# Pairing with a Strand: Designing a Minibinder Against a Dscam-like Domain

The target is a Down syndrome cell adhesion molecule-like protein from Sophophora, the fruit fly subgenus; the sequence here may be one domain of it. Its binding site poses a mixed chemical problem. One target strand, roughly Asn8 to Ser14, offers its backbone for hydrogen bonding. Around it lie small greasy residues such as Ile13, Ala73 and Ala77, interrupted by polar or charged ones such as Glu5, Asp17, Asn74 and His75. A binder has to satisfy the backbone, cover the grease and respect the charges, all at once.

The starting minibinder answers with its own first strand. The backbones of Tyr8, Leu10, Val12 and Arg14 pair with target residues Ser14, Thr12, Gln10 and Asn8. In between, the side chains of Ile9, Ile11, Phe13 and Val15 rest against the target. All structures here are computer models, and the effects on binding are estimates drawn from them that no experiment has yet tested.

Target sequence: MSYGEFVNVQCTISGGDLPVNITWTLNNKPFEDYLEILTTKRGKRINELTIEAVSAKHAGNYSCIAENRAGVANHTAELKVNG

Starting binder: SSERYYLYILIVFRVKRGNEYRYLASVEEVTSEGRRRASFDMTYNEDTGELDIELLEPEDDFDEDELEEIEEFLRSLV

Here is the predicted structure of the unmutated complex.
Amino acid sequence: MSYGEFVNVQCTISGGDLPVNITWTLNNKPFEDYLEILTTKRGKRINELTIEAVSAKHAGNYSCIAENRAGVANHTAELKVNG
Amino acid sequence: SSERYYLYILIVFRVKRGNEYRYLASVEEVTSEGRRRASFDMTYNEDTGELDIELLEPEDDFDEDELEEIEEFLRSLV
Repeated sequence: MSYGEFVNVQCTISGGDLPVNITWTLNNKPFEDYLEILTTKRGKRINELTIEAVSAKHAGNYSCIAENRAGVANHTAELKVNG
Repeated sequence: SSERYYLYILIVFRVKRGNEYRYLASVEEVTSEGRRRASFDMTYNEDTGELDIELLEPEDDFDEDELEEIEEFLRSLV
């Protein structure tokens, strides 16, 4: 990702029993207010986040955490920000 | 319940550049046997409506039929 770009990140869960609770972390922590990250739930299996202008503070490991009656699963992807 | 599917969690980074959307998809299949991962680079052209999907990392554990299923799922997200 290039510095200053608009970034939309989507977490989608294709299987597992509903209902599914979907949350995000950055570097294993909740999003801090200064990051100005907007999260939006879409339907029953999608949670999105939006970064209006990406910068170095947004770089890191984003984890999407999904929980249903059967358990908890997660996936982590790294966002790299180029200067 | 213990229903199993090939794809449980998908993270897609999406950026719009001109008439194209660029996606980096990180897919993890979670089953009772373990976890398998694949990454895809996708480009959607708004003018033609065509979606180009390219597997970025070799996924020795996924056979051709399994990869076809994952690609079908990815196409449904566009």

## The far end of strand 1

The first mutant carries Val15Thr, near the end of the binder's pairing strand. It is predicted to bind about as well as the starting design, which stays the running best. Val15 rests against the target's Met1, whereas Thr15 only comes near Glu5. The modelled pose also shifts: Tyr8 loses its backbone pairing with Ser14, and Ile9 loses touch with Ile13 and Ala73. Those losses would suggest a weaker interaction, so the contacts don't explain the result.

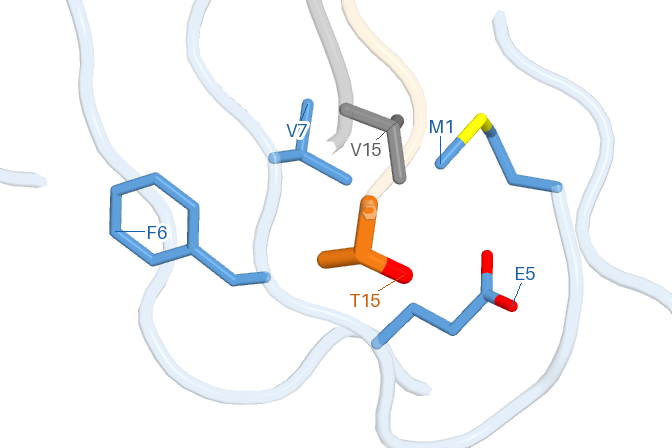
Val15Thr near target residues Met1, Glu5, Phe6 and Val7, with the old side chain in gray, the new one in orange and the target's residues in blue. Here and below, any dashes link polar atoms that lie close in one sampled model; some don't hold up in repeat predictions, and the text doesn't count them.

Val15Ser tries a smaller polar side chain at the same place. Again the predicted change is negligible, and the starting design is kept. Ser15 gives up Met1 and lies only loosely near Glu5, while Ile9 loses Ile13 and Ile11 loses Trp24. As with threonine, the lost contacts have no visible counterpart in the estimate.

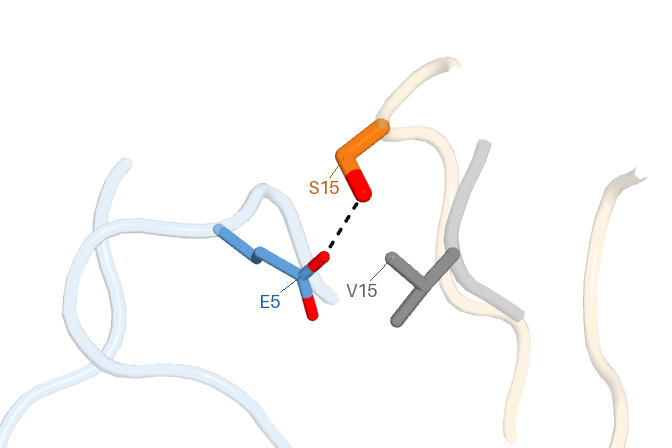
Val15Ser near target residue Glu5, with the old binder laid onto the new pose.

## The entry and the middle of strand 1

Leu7Glu sits at the opposite end of the strand, where it enters the interface. The swap is predicted to boost binding, and it becomes part of the running best. Leu7 has only loose contact with the target's Ser14 and Gly15; Glu7 stays just as loosely placed, with Gly16 also nearby. A likely reason is polarity: serine and glycine offer little grease for a leucine to cover, so a charged side chain gives up little there. Elsewhere, the binder's Arg17 now rests against the target's Glu5.

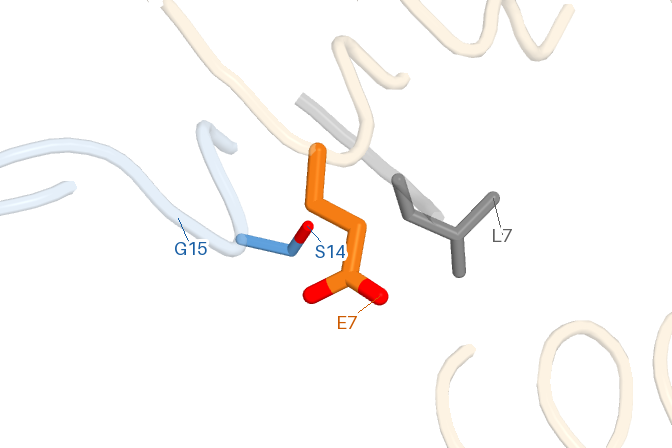
Leu7Glu near target residues Ser14 and Gly15.

Ile11Leu moves to the middle of the strand. The modelled interaction gets weaker, so Ile11 stays. The isoleucine lies against Trp24, Cys64, His75, Thr76 and Ala77 of the target, and the leucine keeps all of these and adds Cys11. The contact list therefore doesn't account for the drop. Since the two side chains are equally large and greasy, their different shapes may be what matters.

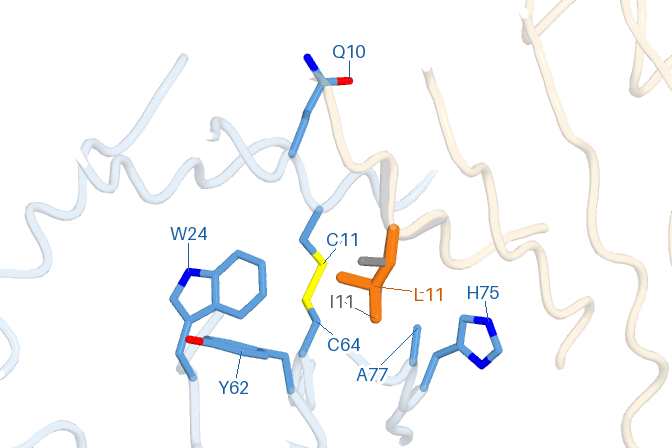
Ile11Leu among target residues Gln10, Cys11, Trp24, Tyr62, Cys64, His75 and Ala77.

## From the loop to the helix

The next mutant combines Tyr6Arg + Tyr8Phe + Arg17Lys + Leu77Tyr, and is predicted to be severely harmful. The running best is unchanged. In it, Tyr6 covers Ile13, Val20, Ala66, Asn68 and Ala73, and its side chain hydrogen-bonds to the backbone of Ala66 and Asn68. Tyr8 pairs with and rests against Ser14, Arg17 forms a salt bridge with Glu5 and a hydrogen bond to Ser2, and Leu77, on the helix, touches Thr12. In the mutant, the model can no longer place the binder reliably, so no new contacts can be read. Putting a charged arginine among mostly greasy neighbors at position 6 is one suspect, but the four swaps can't be separated.

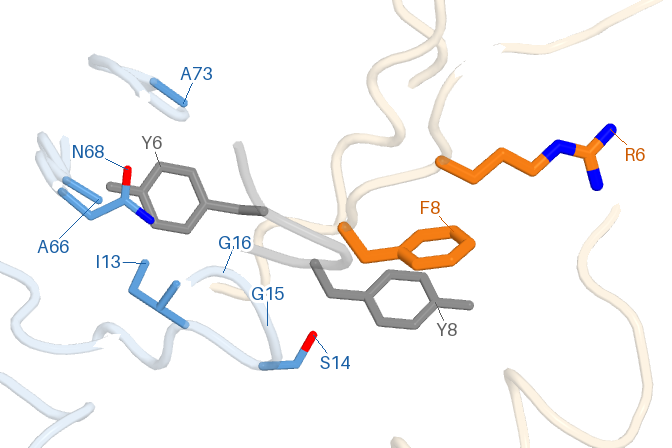
Tyr6Arg and Tyr8Phe near target residues Ile13, Ser14, Gly15, Gly16, Ala66, Asn68 and Ala73, with the mutant laid onto the earlier design's pose.

Ile9Thr changes a single side chain in the strand. It is predicted to diminish binding greatly, and the running best keeps Ile9. That isoleucine lies against Ile13, Ala73, Asn74 and His75 of the target; with threonine, the model finds no dependable placement. The probable reason is polarity, because threonine brings a hydroxyl group to a spot where Ile13 and Ala73 favor grease.

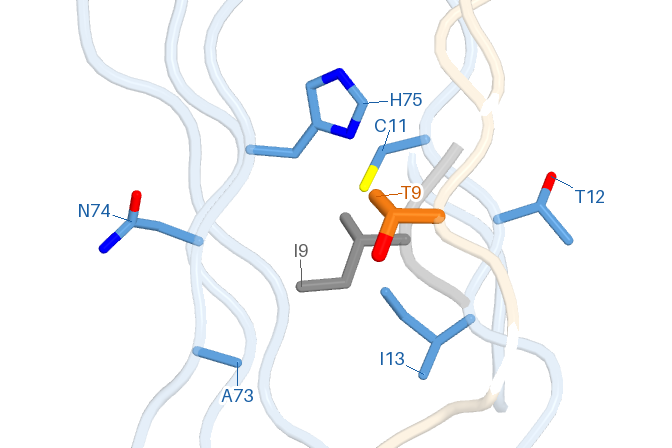
Ile9Thr near target residues Cys11, Thr12, Ile13, Ala73, Asn74 and His75.

Val15His returns to the strand's far end, now in the background that carries Glu7. This swap is predicted to be harmful, and valine remains. His15 keeps the contacts with Met1 and Glu5 and even gains a hydrogen bond to Glu5. Meanwhile Arg17 no longer rests against Glu5, and Leu77 lets go of Thr12. Perhaps the bulkier, polar ring gains its own contact at the expense of its neighbors'.

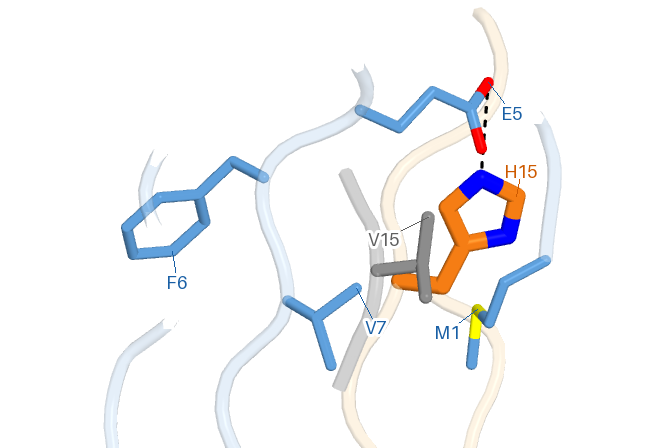
Val15His near target residues Met1, Glu5, Phe6 and Val7.

Tyr8Arg tests one of the backbone-pairing positions. The modelled interaction becomes far weaker, and Tyr8 is retained. Before the swap, the backbone of Tyr8 hydrogen-bonds with Ser14 and its side chain rests against the same residue. Afterwards the binder has no reliable position on the target, which leaves nothing to compare and no clear reason for the loss.

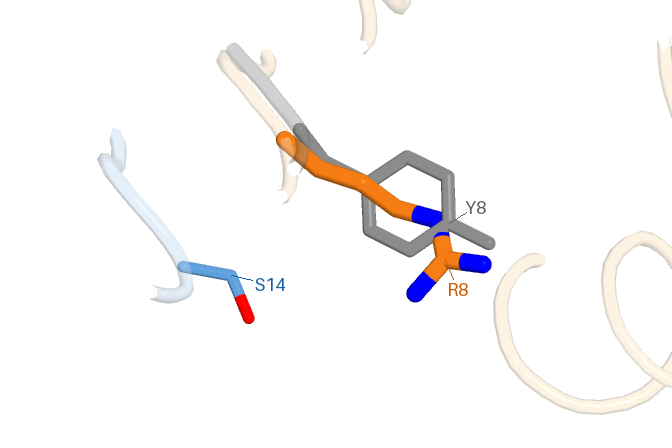
Tyr8Arg near target residue Ser14.

## The backbone-pairing positions and strand 2

Leu10Val trims a side chain at the next pairing position. It is predicted to be helpful, and the running best now has Val10 alongside Glu7. The backbone pairing with the target's Thr12 survives, while the side chain's contact with Thr12 disappears. A plausible reading is that a smaller greasy side chain is enough beside a polar threonine, as long as the backbone bond holds.

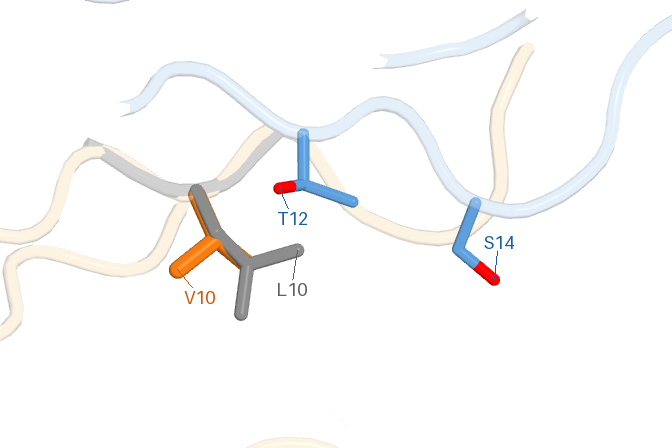
Leu10Val near target residues Thr12 and Ser14.

Ile9Tyr + Val15Arg + Arg37Glu + Leu77Gln spreads its swaps over strand 1, strand 3 and the helix. Together they are predicted to diminish binding, and none is carried forward. Tyr9 keeps every contact of Ile9 and adds Ala66. Arg15 still touches Met1 and Glu5, Glu37 still touches His75, and Gln77 adds a hydrogen bond to its contact with Thr12. Tyr8 and Phe13 each gain a contact as well, with Ser14 and Glu78. More contact goes with a poorer estimate here, so the contacts don't explain the result, and no single swap can be blamed.

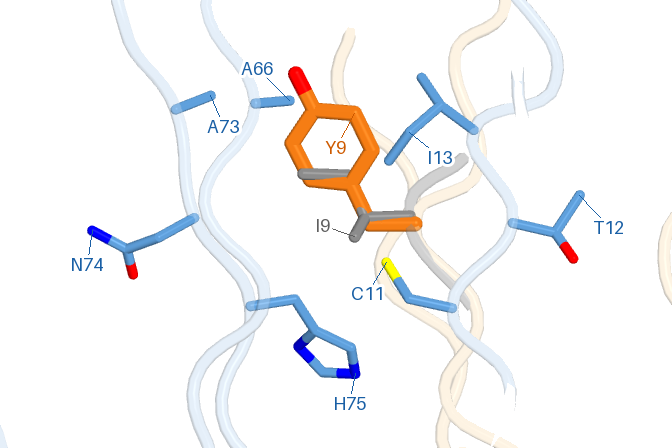
Ile9Tyr near target residues Cys11, Thr12, Ile13, Ala66, Ala73, Asn74 and His75.

Val12Ala + Glu28Leu pairs a swap in strand 1 with one in the neighboring strand 2. The modelled interaction gets stronger, and both swaps join the running best. Ala12 keeps the backbone pairing with the target's Gln10. Leu28 still rests against His75 but loses the hydrogen bond that Glu28 made to it. Phe13 gains Glu78 and Val15 gains Val7, while Ile9 loses Asn74, Arg35 loses its hydrogen bond to the backbone of Asn74, and Arg37 loses His75. With gains and losses on both sides, the contacts don't settle which swap helps.

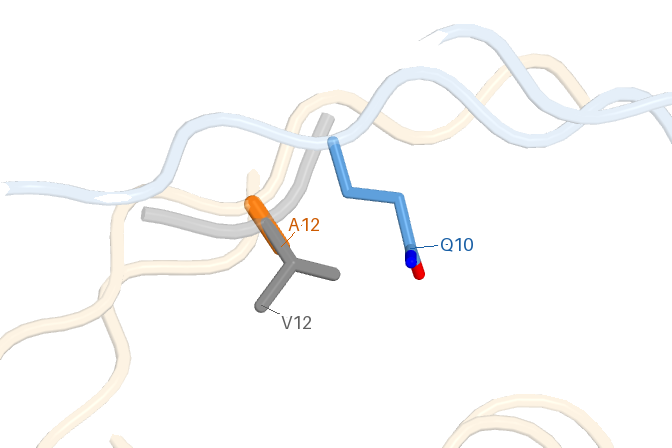
Val12Ala near target residue Gln10.

## The greasy pocket and the aromatic anchor

Tyr6Leu + Tyr8Lys + Glu72Asp touches the loop, the strand and the helix. The trio is predicted to boost binding and is carried forward. Leu6 gives up Tyr6's hydrogen bond to the backbone of Asn68, along with Gly16 and Ala73, but still lies against Ile13, Val20, Ala66 and Asn68. Lys8 preserves both the backbone pairing and the side-chain contact with Ser14, and residue 72 has no steady contact before or after. The binder's Arg4 now reaches Gly16 and pairs through its backbone with Asp17. Leucine's greasiness fits the pocket around position 6, though the three swaps can't be told apart.

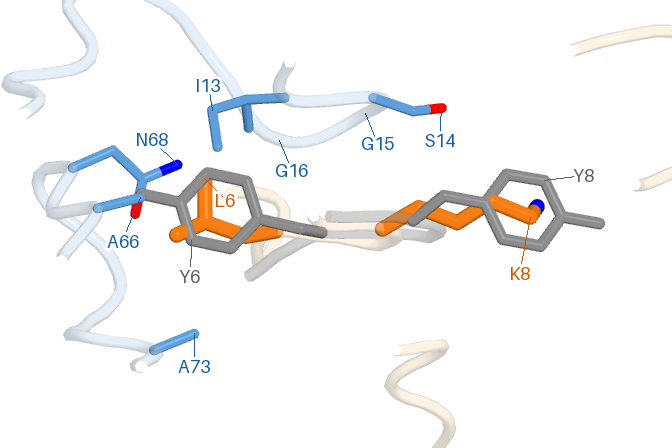
Tyr6Leu and Tyr8Lys near target residues Ile13, Ser14, Gly15, Gly16, Ala66, Asn68 and Ala73.

Phe13Leu alters the strand's only aromatic side chain facing the target. It is predicted to be very harmful, and Phe13 stays. The phenylalanine spans Met1, Val9, Tyr62, Ala77, Glu78 and Leu79; the leucine reaches only Met1 and Leu79. Val15 also loses Glu5 and Val7, while Ser26 gains contact with His75. Size is the likely reason: leucine is greasy too, but too small to cover the same surface.

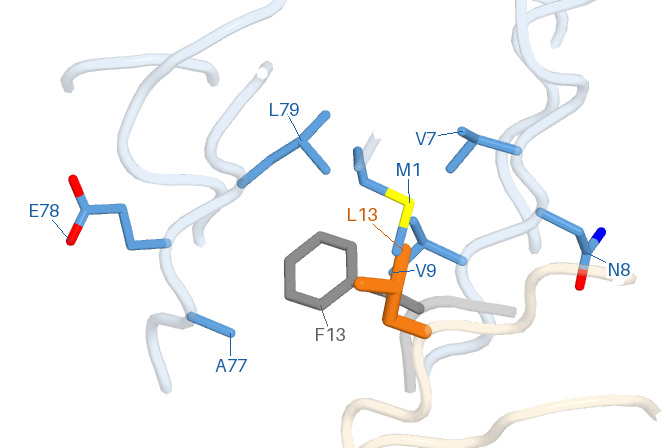
Phe13Leu near target residues Met1, Val7, Asn8, Val9, Ala77, Glu78 and Leu79.

Tyr5Pro + Ile9Val + Arg35Glu + Phe73Leu again works across several regions. As a set the swaps are predicted to be helpful, and all four enter the running best. Pro5 keeps the backbone pairing with Gly16 but drops Tyr5's contacts with Ala70 and Gly71 and its hydrogen bond to the backbone of Val72. Val9 holds on to Ile13, Cys64 and His75 while losing Ala73 and Asn74. Glu35 stands clear of the target, and Leu73 still touches Ser14. Leu6 gains Glu67 and Ala73, while Lys8's side chain leaves Ser14. Most swapped positions touch less than before, so the contacts don't show where the gain comes from.

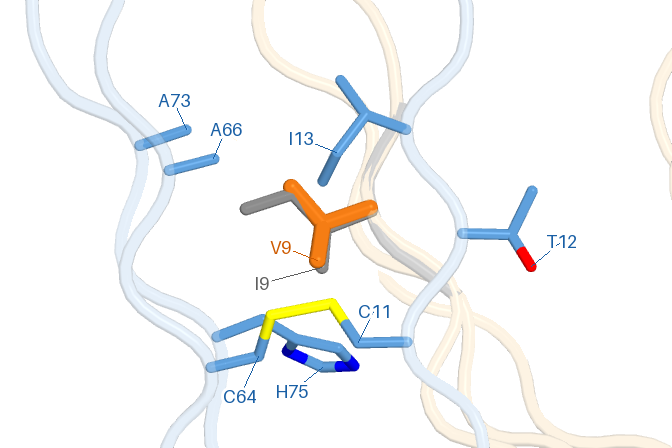
Ile9Val near target residues Cys11, Thr12, Ile13, Cys64, Ala66, Ala73 and His75.

## The outer loops

Glu3Pro + Arg22Phe + Val30Ile starts from that updated design. The predicted effect is close to nil, and the running best stands. Glu3 forms a salt bridge with the target's Arg69 but also sits near Asp17, which has the same negative charge. Pro3 rests against Arg69 and Ala70 instead. Phe22 has no steady contact, just like Arg22, and Ile30 now touches Ala73.

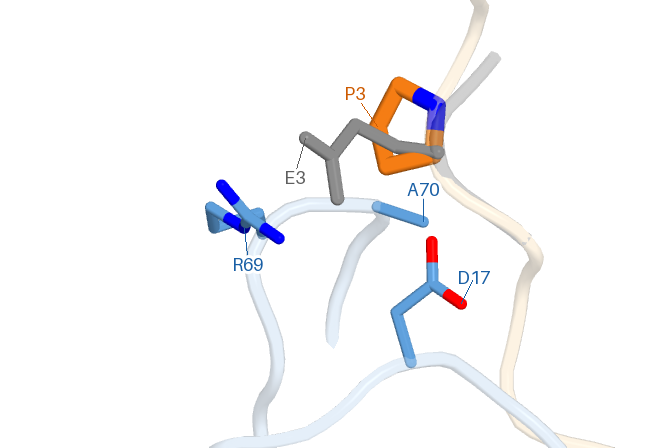
Glu3Pro, from the mutant that also carries Arg22Phe and Val30Ile, near target residues Asp17, Arg69 and Ala70.

Glu3Pro is then modelled alone, and it too is predicted to be harmless without being helpful. Glu3 is kept. The contacts change just as before: the salt bridge goes, and Arg69 and Ala70 are touched instead. Losing the attraction to Arg69 may be balanced by losing the repulsion from Asp17.

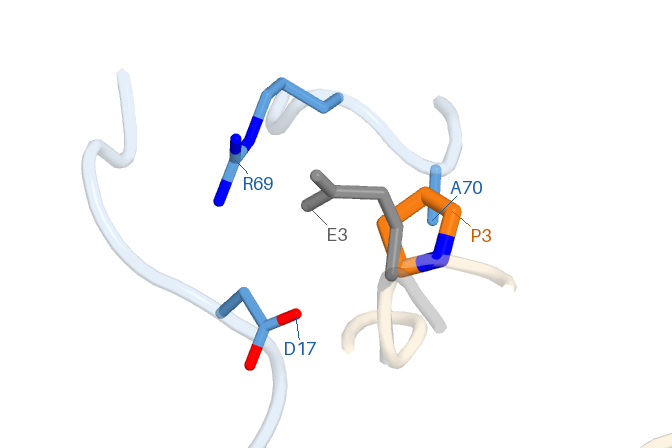
Glu3Pro as a single swap near target residues Asp17, Arg69 and Ala70.

Ser2Pro lies one residue closer to the chain's start. Its modelled binding is essentially level with the running best, which is left as it is. Ser2 is only loosely near Asp17, and Pro2 has no steady contact, so there was little to lose.

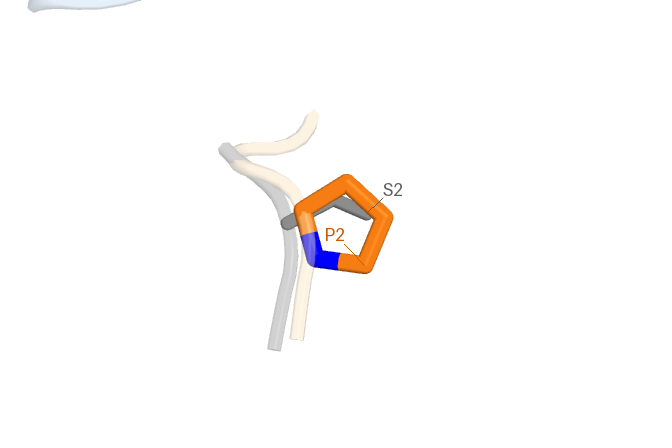
Ser2Pro in the binder's first loop, with no target residue close enough to be drawn.

Asp60Gly changes a loop away from the interface. Predicted binding stays about the same, and Asp60 is retained. Neither residue touches the target steadily, in keeping with the flat result.

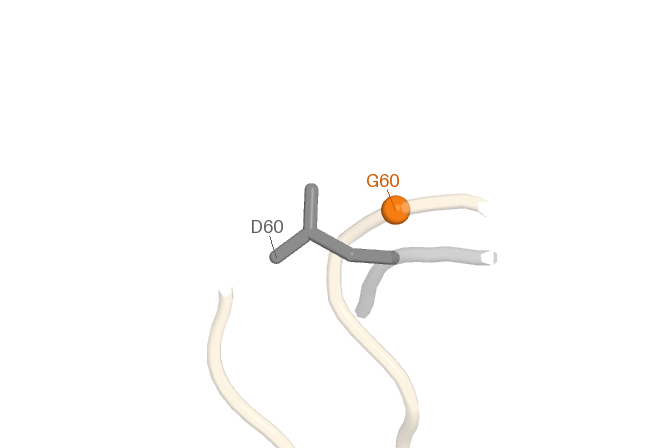
Asp60Gly in a binder loop, with no target residue close enough to be drawn.

The overall best is therefore the mutant that added Tyr5Pro + Ile9Val + Arg35Glu + Phe73Leu to the earlier gains: Leu7Glu, Leu10Val, Val12Ala + Glu28Leu, and Tyr6Leu + Tyr8Lys + Glu72Asp. Its predicted binding is far stronger than that of the starting design.

Final binder: SSERPLEKVVIAFRVKRGNEYRYLASVLEVTSEGERRASFDMTYNEDTGELDIELLEPEDDFDEDELEEIEDLLRSLV

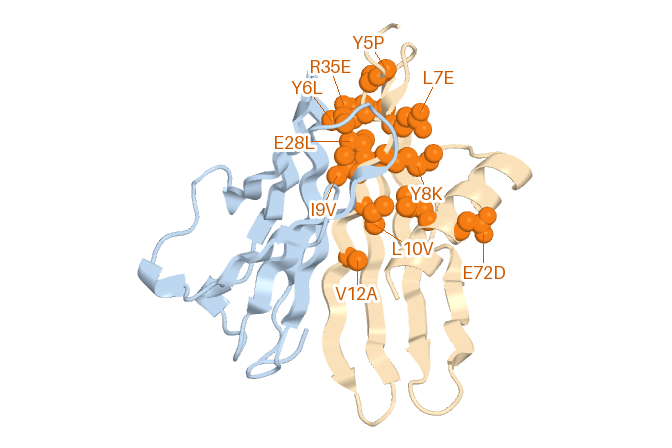
The whole final complex, with the target in pale blue, the binder in pale orange and the side chains that differ from the start as orange spheres.

## What this target wants from a binder

The predictions favor a strand that pairs with the target's backbone from Asn8 to Ser14 while sending greasy side chains into the surface between those bonds. Position 13 carries much of the interface and wants a large aromatic: phenylalanine spans Met1 to Leu79, and leucine falls far short. Position 11 prefers isoleucine to leucine. Position 9 needs grease, since threonine costs a great deal; valine appears in a favorable set and tyrosine in an unfavorable one, so their own effects remain open.

At the pairing positions, the backbone bond seems to matter more than a large side chain. Valine beats leucine at 10, and alanine at 12 is acceptable within a helpful pair. Position 8 calls for caution: arginine alone is very damaging, yet lysine sits in a successful trio. At position 7, beside Ser14 and Gly15, glutamate is favored over leucine.

Near the loop, a greasy leucine at position 6 suits the pocket formed by Val20, Ala66 and Ala73, while arginine there belongs to a set that fails badly. At the far end, Arg17 offers a charge partner for Glu5. Position 15 tolerates valine, threonine or serine, but histidine is best avoided, and arginine appears only in a losing set. Positions 2, 3 and 60 look permissive, so they are better places to adjust other properties than to seek stronger predicted binding.